Side-chain edits to an antibody Fv against an HMA domain

The starting design was an antibody Fv modelled against the helical face and adjoining loops of an HMA domain-containing protein from Pseudomonadota. All structures and outcomes here were computed, so better and worse refer to predicted interfaces rather than measured affinities.

Target sequence: MSHIQLTVEGMTCTGCSNRLKRVLEGEDGVQSADVVLETKQVSVDFDSAVIDRAAIETAIADAGFSVAAG

Starting design: VH: QVQLVQSGAEVKKPGSSVKVSCKASGGTYWKLIISWVRQAPGQGLEYLGWIIISSGKTKYNEKFKGRVTITADKSTSTAYMELSSLRSEDTAVYYCARPPGGYRVADVIAYWGQGTMVTVSS VL: DVVMTQSPLSLPVTLGQPASISCRSSQSLLGFYGITFLYWFQQRPGQSPRRLIYKVSNRDSGVPDRFSGSGSGTDFTLKISRVEAEDVGVYYCMQDFHTPPTFGQGTKLEIK

Binder residues are marked HC for the heavy chain or LC for the light chain, and numbering runs sequentially along each chain.

On the heavy-chain side, HC W50 and HC V108 packed against target R22, HC I52 and HC K57 met target E25, and HC K31 touched target D28. In CDR-L1, the rings of LC F32, LC Y33 and LC F37 covered much of the target's stretch from A61 to S66. CDR-L3, from LC D96 to LC T99, reached target C13, G15, N18, R19, R22 and F65. Each round tested an edit on the parent, meaning the best design so far.

Round 1 tested LC D96F, and against the target this form was predicted to perform worse than the parent. The aspartate had formed a salt bridge with target R22, while its backbone hydrogen-bonded to target R19. Phenylalanine is larger and has no charge to offer an arginine, which probably accounted for the decline. The variant could not be placed reliably on the target, so its own contacts were unknown.

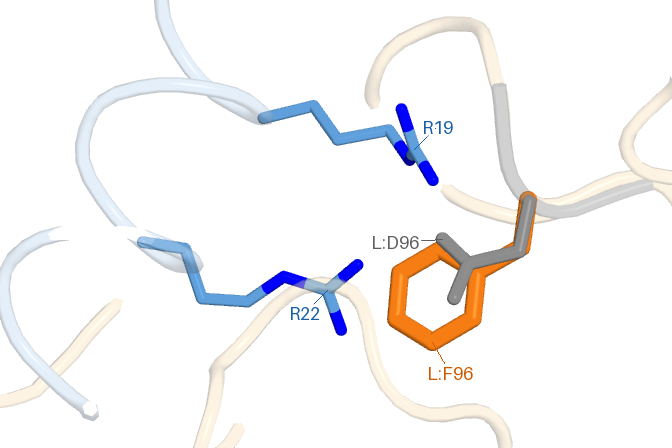
LC D96F is laid onto the parent's pose beside target R19 and R22, with the old side chain gray, the new one orange and the target's residues blue. Throughout, dashed lines are the polar contacts of just the one model drawn; some don't hold up in repeat predictions, and the text doesn't count them.

In round 2, grafting LC D96Y onto the parent loosened its predicted grip. Tyrosine adds a hydroxyl that can form hydrogen bonds, but it is still bulky and neutral and cannot replace the salt bridge to target R22. That explanation was again an inference, since no dependable pose emerged.

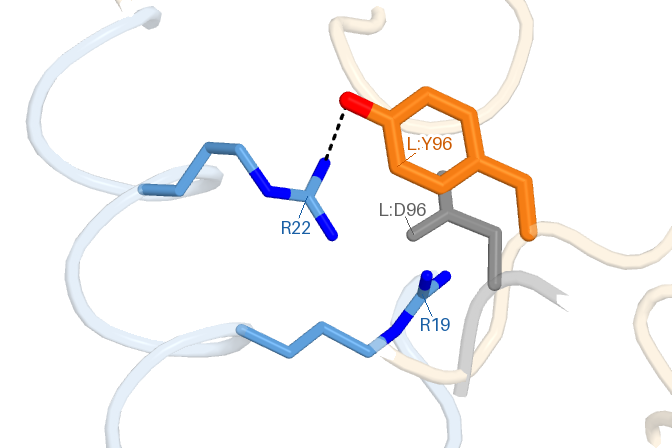
LC D96Y is shown with target R19 and R22.

With LC F97L present in round 3, the binder's hold was expected to loosen. The original CDR-L3 ring had rested against target F65. Leucine preserves hydrophobic character but lacks the broad, flat face, suggesting that size or aromatic shape mattered here. The model left the variant's placement uncertain, and the starting design remained the parent.

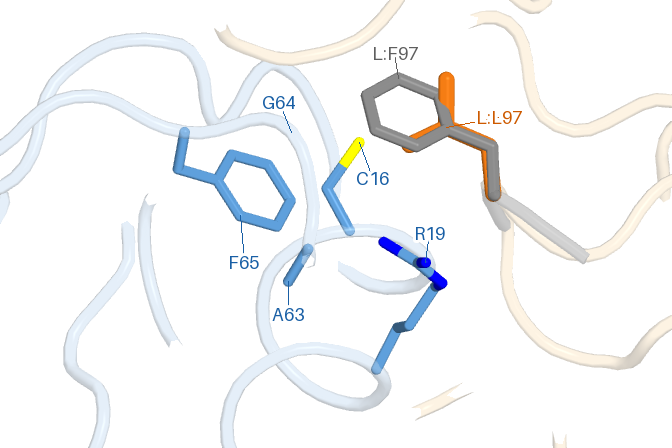
LC F97L is laid onto the parent's pose among target C16, R19, A63, G64 and F65.

Round 4 introduced HC W30R, a form predicted to perform better than the parent. The tryptophan, in CDR-H1, had made no consistent contact with the target, whereas the arginine packed against target D28. A long, positive side chain plausibly suited the acidic loop formed by target E27 and D28, although no salt bridge appeared at this stage. The edit was carried forward.

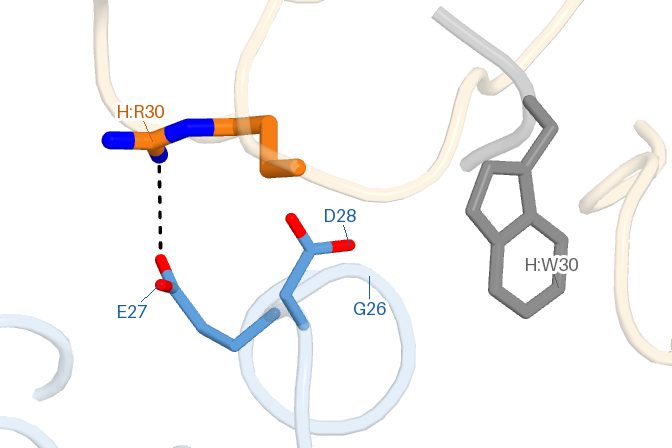
HC W30R is shown near target G26, E27 and D28, with the old binder laid onto the new pose.

In round 5, adding LC F32Y to the parent left its modelled grip about the same. Both rings lay against target F65 and S66, and both residues made a backbone-to-backbone hydrogen bond with target G64. Elsewhere, HC K31 lost a contact with target E27. The added hydroxyl apparently contributed little, and the edit was not kept.

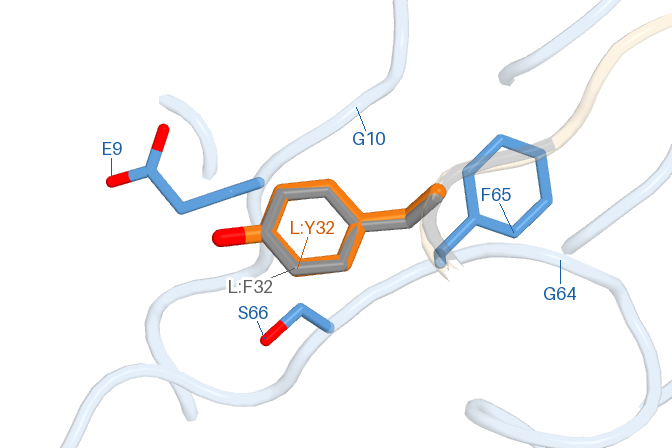
LC F32Y is shown with target E9, G10, G64, F65 and S66.

With HC K57S in place in round 6, the binder's hold was predicted to stay much as it was. The CDR-H2 lysine had packed against target E25, formed a salt bridge with it and hydrogen-bonded to the backbone of target Q31. Serine made only a hydrogen bond to target E25, while nearby HC K59 gained contact with target N18. These new contacts may have offset the losses, or the salt bridge may have been worth little. The parent retained its lysine.

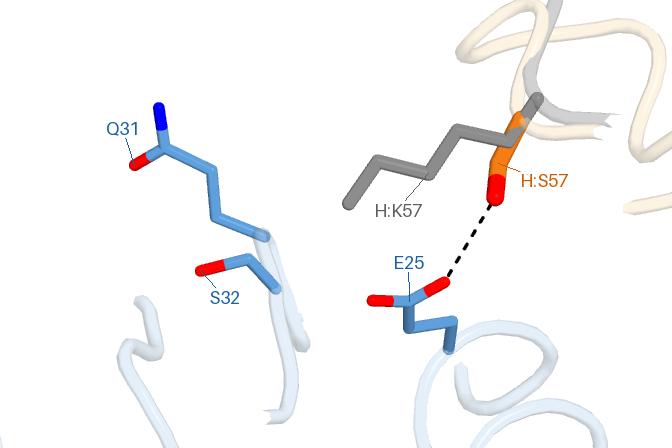
HC K57S is shown with target E25, Q31 and S32.

Round 7 tested LC F97Q, and this form performed far worse than the parent in the predictions. A flexible polar amide replaced the ring that had met target F65, and no reliable binding arrangement was found. Together with the leucine result, this suggested a need for both hydrophobic surface and aromatic shape, neither of which glutamine supplies well.

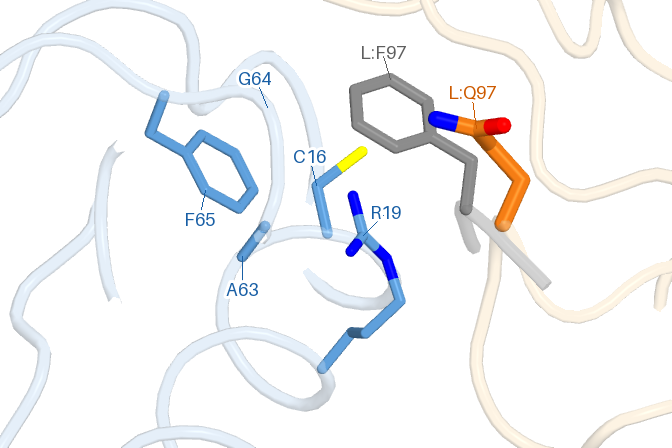
LC F97Q is shown with target C16, R19, A63, G64 and F65.

In round 8, grafting LC D96F onto the parent, which now carried HC W30R, greatly loosened its predicted grip. As before, the edit removed the charge paired with target R22 and left the pose unresolved. The heavy-chain gain evidently could not make up for this change in CDR-L3.

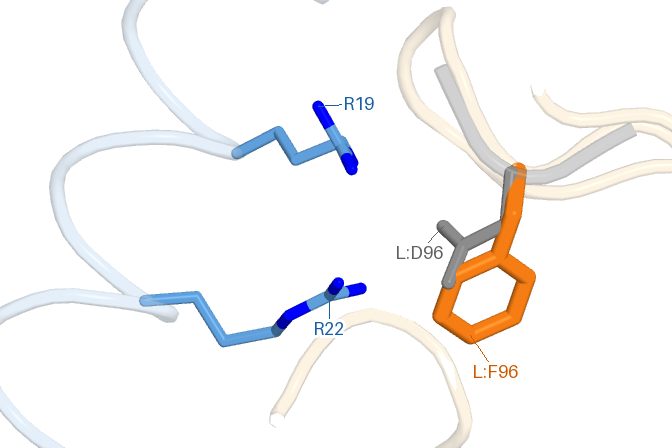
LC D96F is overlaid on the parent's pose next to target R19 and R22.

With LC D96Q present in round 9, the hold was expected to loosen sharply. Glutamine is polar and less bulky than the rings tried here, yet it too gave no trustworthy pose. Ring bulk alone therefore could not explain the pattern. All the replacements lacked a negative charge, making the lost salt bridge to target R22 the likeliest common cause.

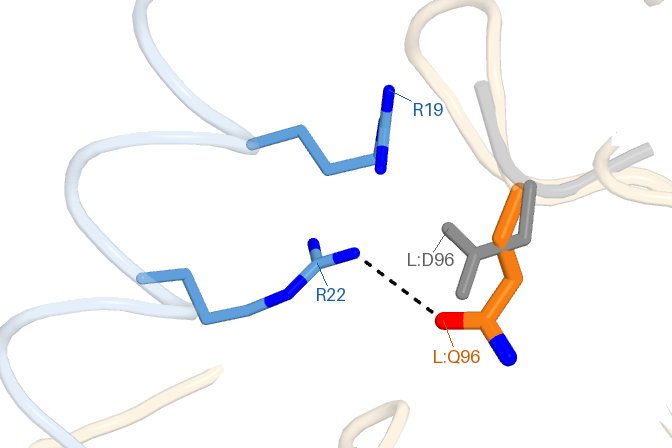
LC D96Q is shown with target R19 and R22.

Round 10 introduced LC F37R, a form computed to perform far worse than the parent. The CDR-L1 phenylalanine had nestled against target R19, A63 and G64. Arginine would give up that ring packing and bring a positive charge near target R19. Either could have hurt, but the variant's placement was too uncertain to distinguish them.

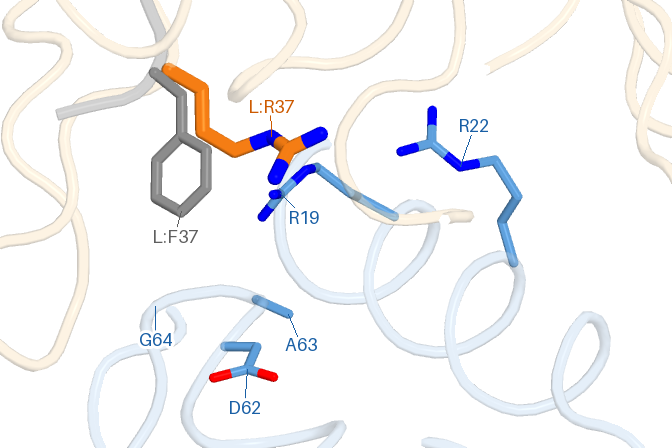
LC F37R is laid onto the parent's pose among target R19, R22, D62, A63 and G64.

In round 11, grafting LC T99D onto the parent greatly improved its predicted grip. Aspartate preserved the threonine's backbone-to-backbone hydrogen bond with target G15 and its packing against target G15 and N18. It added contact with target R19 and a salt bridge with target R22, while HC K59 came against target N18. A short acidic side chain probably complemented this basic helix without disturbing the fit of CDR-L3. The edit joined HC W30R in the parent.

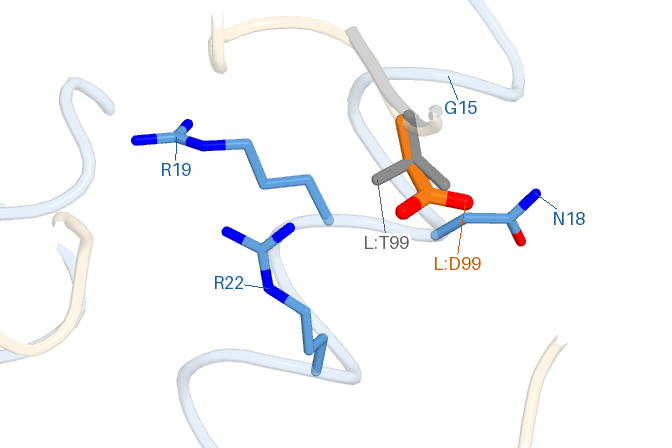
LC T99D is shown with target G15, N18, R19 and R22.

With LC P101D present in round 12, the binder's hold was predicted to loosen. Proline had only grazed target R22, and the aspartate formed a salt bridge with it. HC I33 also gained contact with target R22, and salt bridges appeared from HC R30 to target D28 and from HC R104 to target E27. However, LC D96 lost its own bridge to target R22. The new carboxylate may have competed with a better-placed one, or the loop may have needed proline's rigidity. The edit was dropped despite its added contacts.

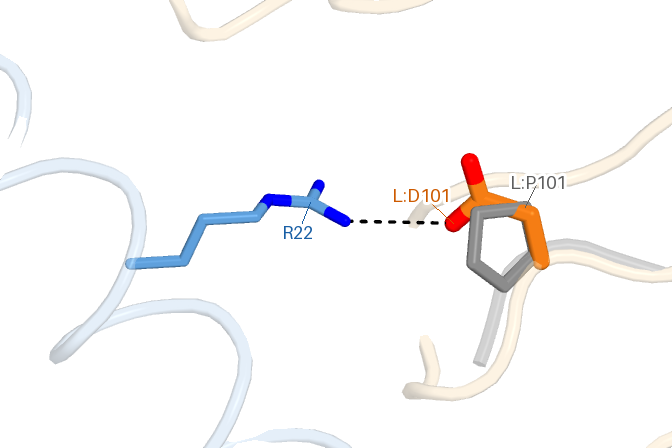
LC P101D is shown with target R22.

Round 13 tested HC A106R, and this form was predicted to outperform the parent. The small CDR-H3 alanine had made only glancing contact with target R19, R22, V23, D62 and A63. Arginine packed against target A59 and D62 and formed salt bridges with target E27 and D62. Its length and charge apparently let it engage acidic groups that alanine could not use. The edit was carried forward.

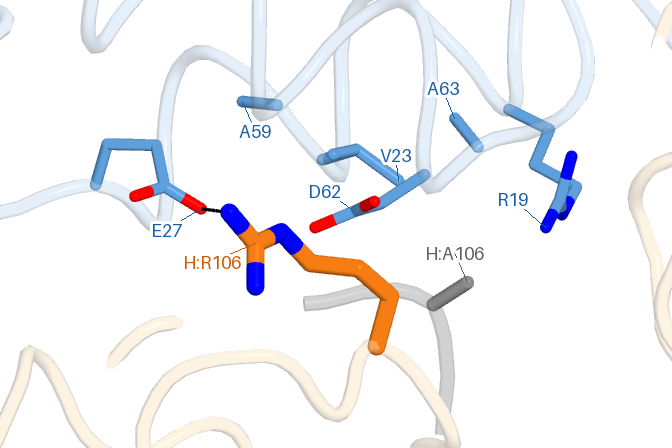
HC A106R is shown with target R19, V23, E27, A59, D62 and A63.

In round 14, adding LC I35K to the parent left its computed grip essentially unchanged. The CDR-L1 isoleucine had just brushed target A61 and D62. Lysine formed a salt bridge with target D62 and touched target G64, while LC F32 gained contact with target E9 and G10. The contacts did not explain the lack of gain, although target D62 already had a partner in HC R106. The edit was not kept.

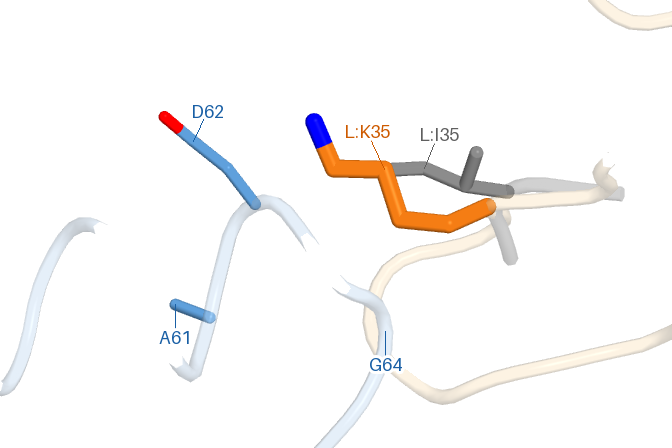
LC I35K is shown with target A61, D62 and G64.

With HC R30K in place in round 15, the hold was expected to remain about level. In this parent the arginine formed a salt bridge with target E27, whereas lysine lay against target D28. Either long, positive side chain seemed to suit the acidic loop, and the arginine stayed.

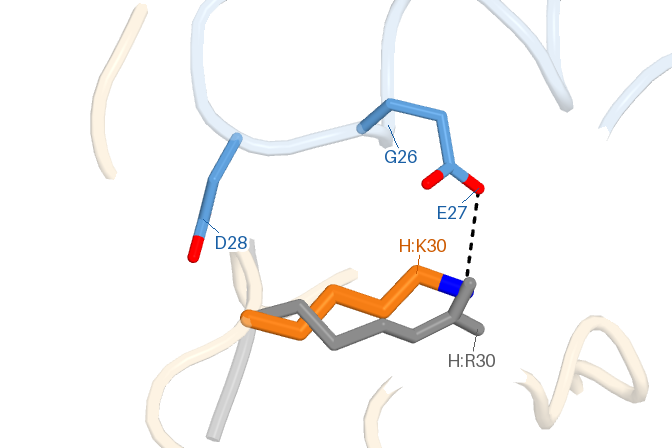
HC R30K is shown with target G26, E27 and D28.

The best design overall was HC W30R + HC A106R + LC T99D. Its interface was modelled with confidence and predicted to be far better than that of the starting design.

Final design: VH: QVQLVQSGAEVKKPGSSVKVSCKASGGTYRKLIISWVRQAPGQGLEYLGWIIISSGKTKYNEKFKGRVTITADKSTSTAYMELSSLRSEDTAVYYCARPPGGYRVRDVIAYWGQGTMVTVSS VL: DVVMTQSPLSLPVTLGQPASISCRSSQSLLGFYGITFLYWFQQRPGQSPRRLIYKVSNRDSGVPDRFSGSGSGTDFTLKISRVEAEDVGVYYCMQDFHDPPTFGQGTKLEIK

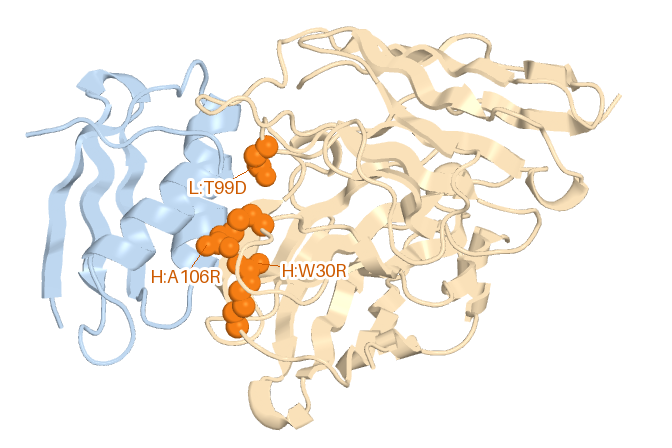
The whole final complex is shown with the target pale blue, the binder pale orange and the side chains of HC W30R + HC A106R + LC T99D as orange spheres.

Taken together, the predictions favored a binder that matched the target's charges patch by patch. The basic helix bearing target R19 and R22 was best served by aspartates at LC 96 and LC 99. In the final model LC D96 held the salt bridge to target R22, while LC D99 kept its packing and backbone hydrogen bond but no longer showed that bridge. HC I33, HC W50 and HC V108, none of them varied, packed around the same arginine. Acidic target E27, D28 and D62 called for long, positive side chains: arginine at HC 106 and either arginine or lysine at HC 30.

Along target A63 to S66, the predictions favored aromatic rings, with phenylalanine at LC 37 and LC 97 and either phenylalanine or tyrosine at LC 32. HC 57 tolerated serine and LC 35 tolerated lysine. The changes to avoid were a neutral replacement at LC 96, loss of the ring at LC 97, arginine at LC 37 and an extra acid in place of LC P101. A new salt bridge to an already paired target residue did not by itself assure a better predicted interface.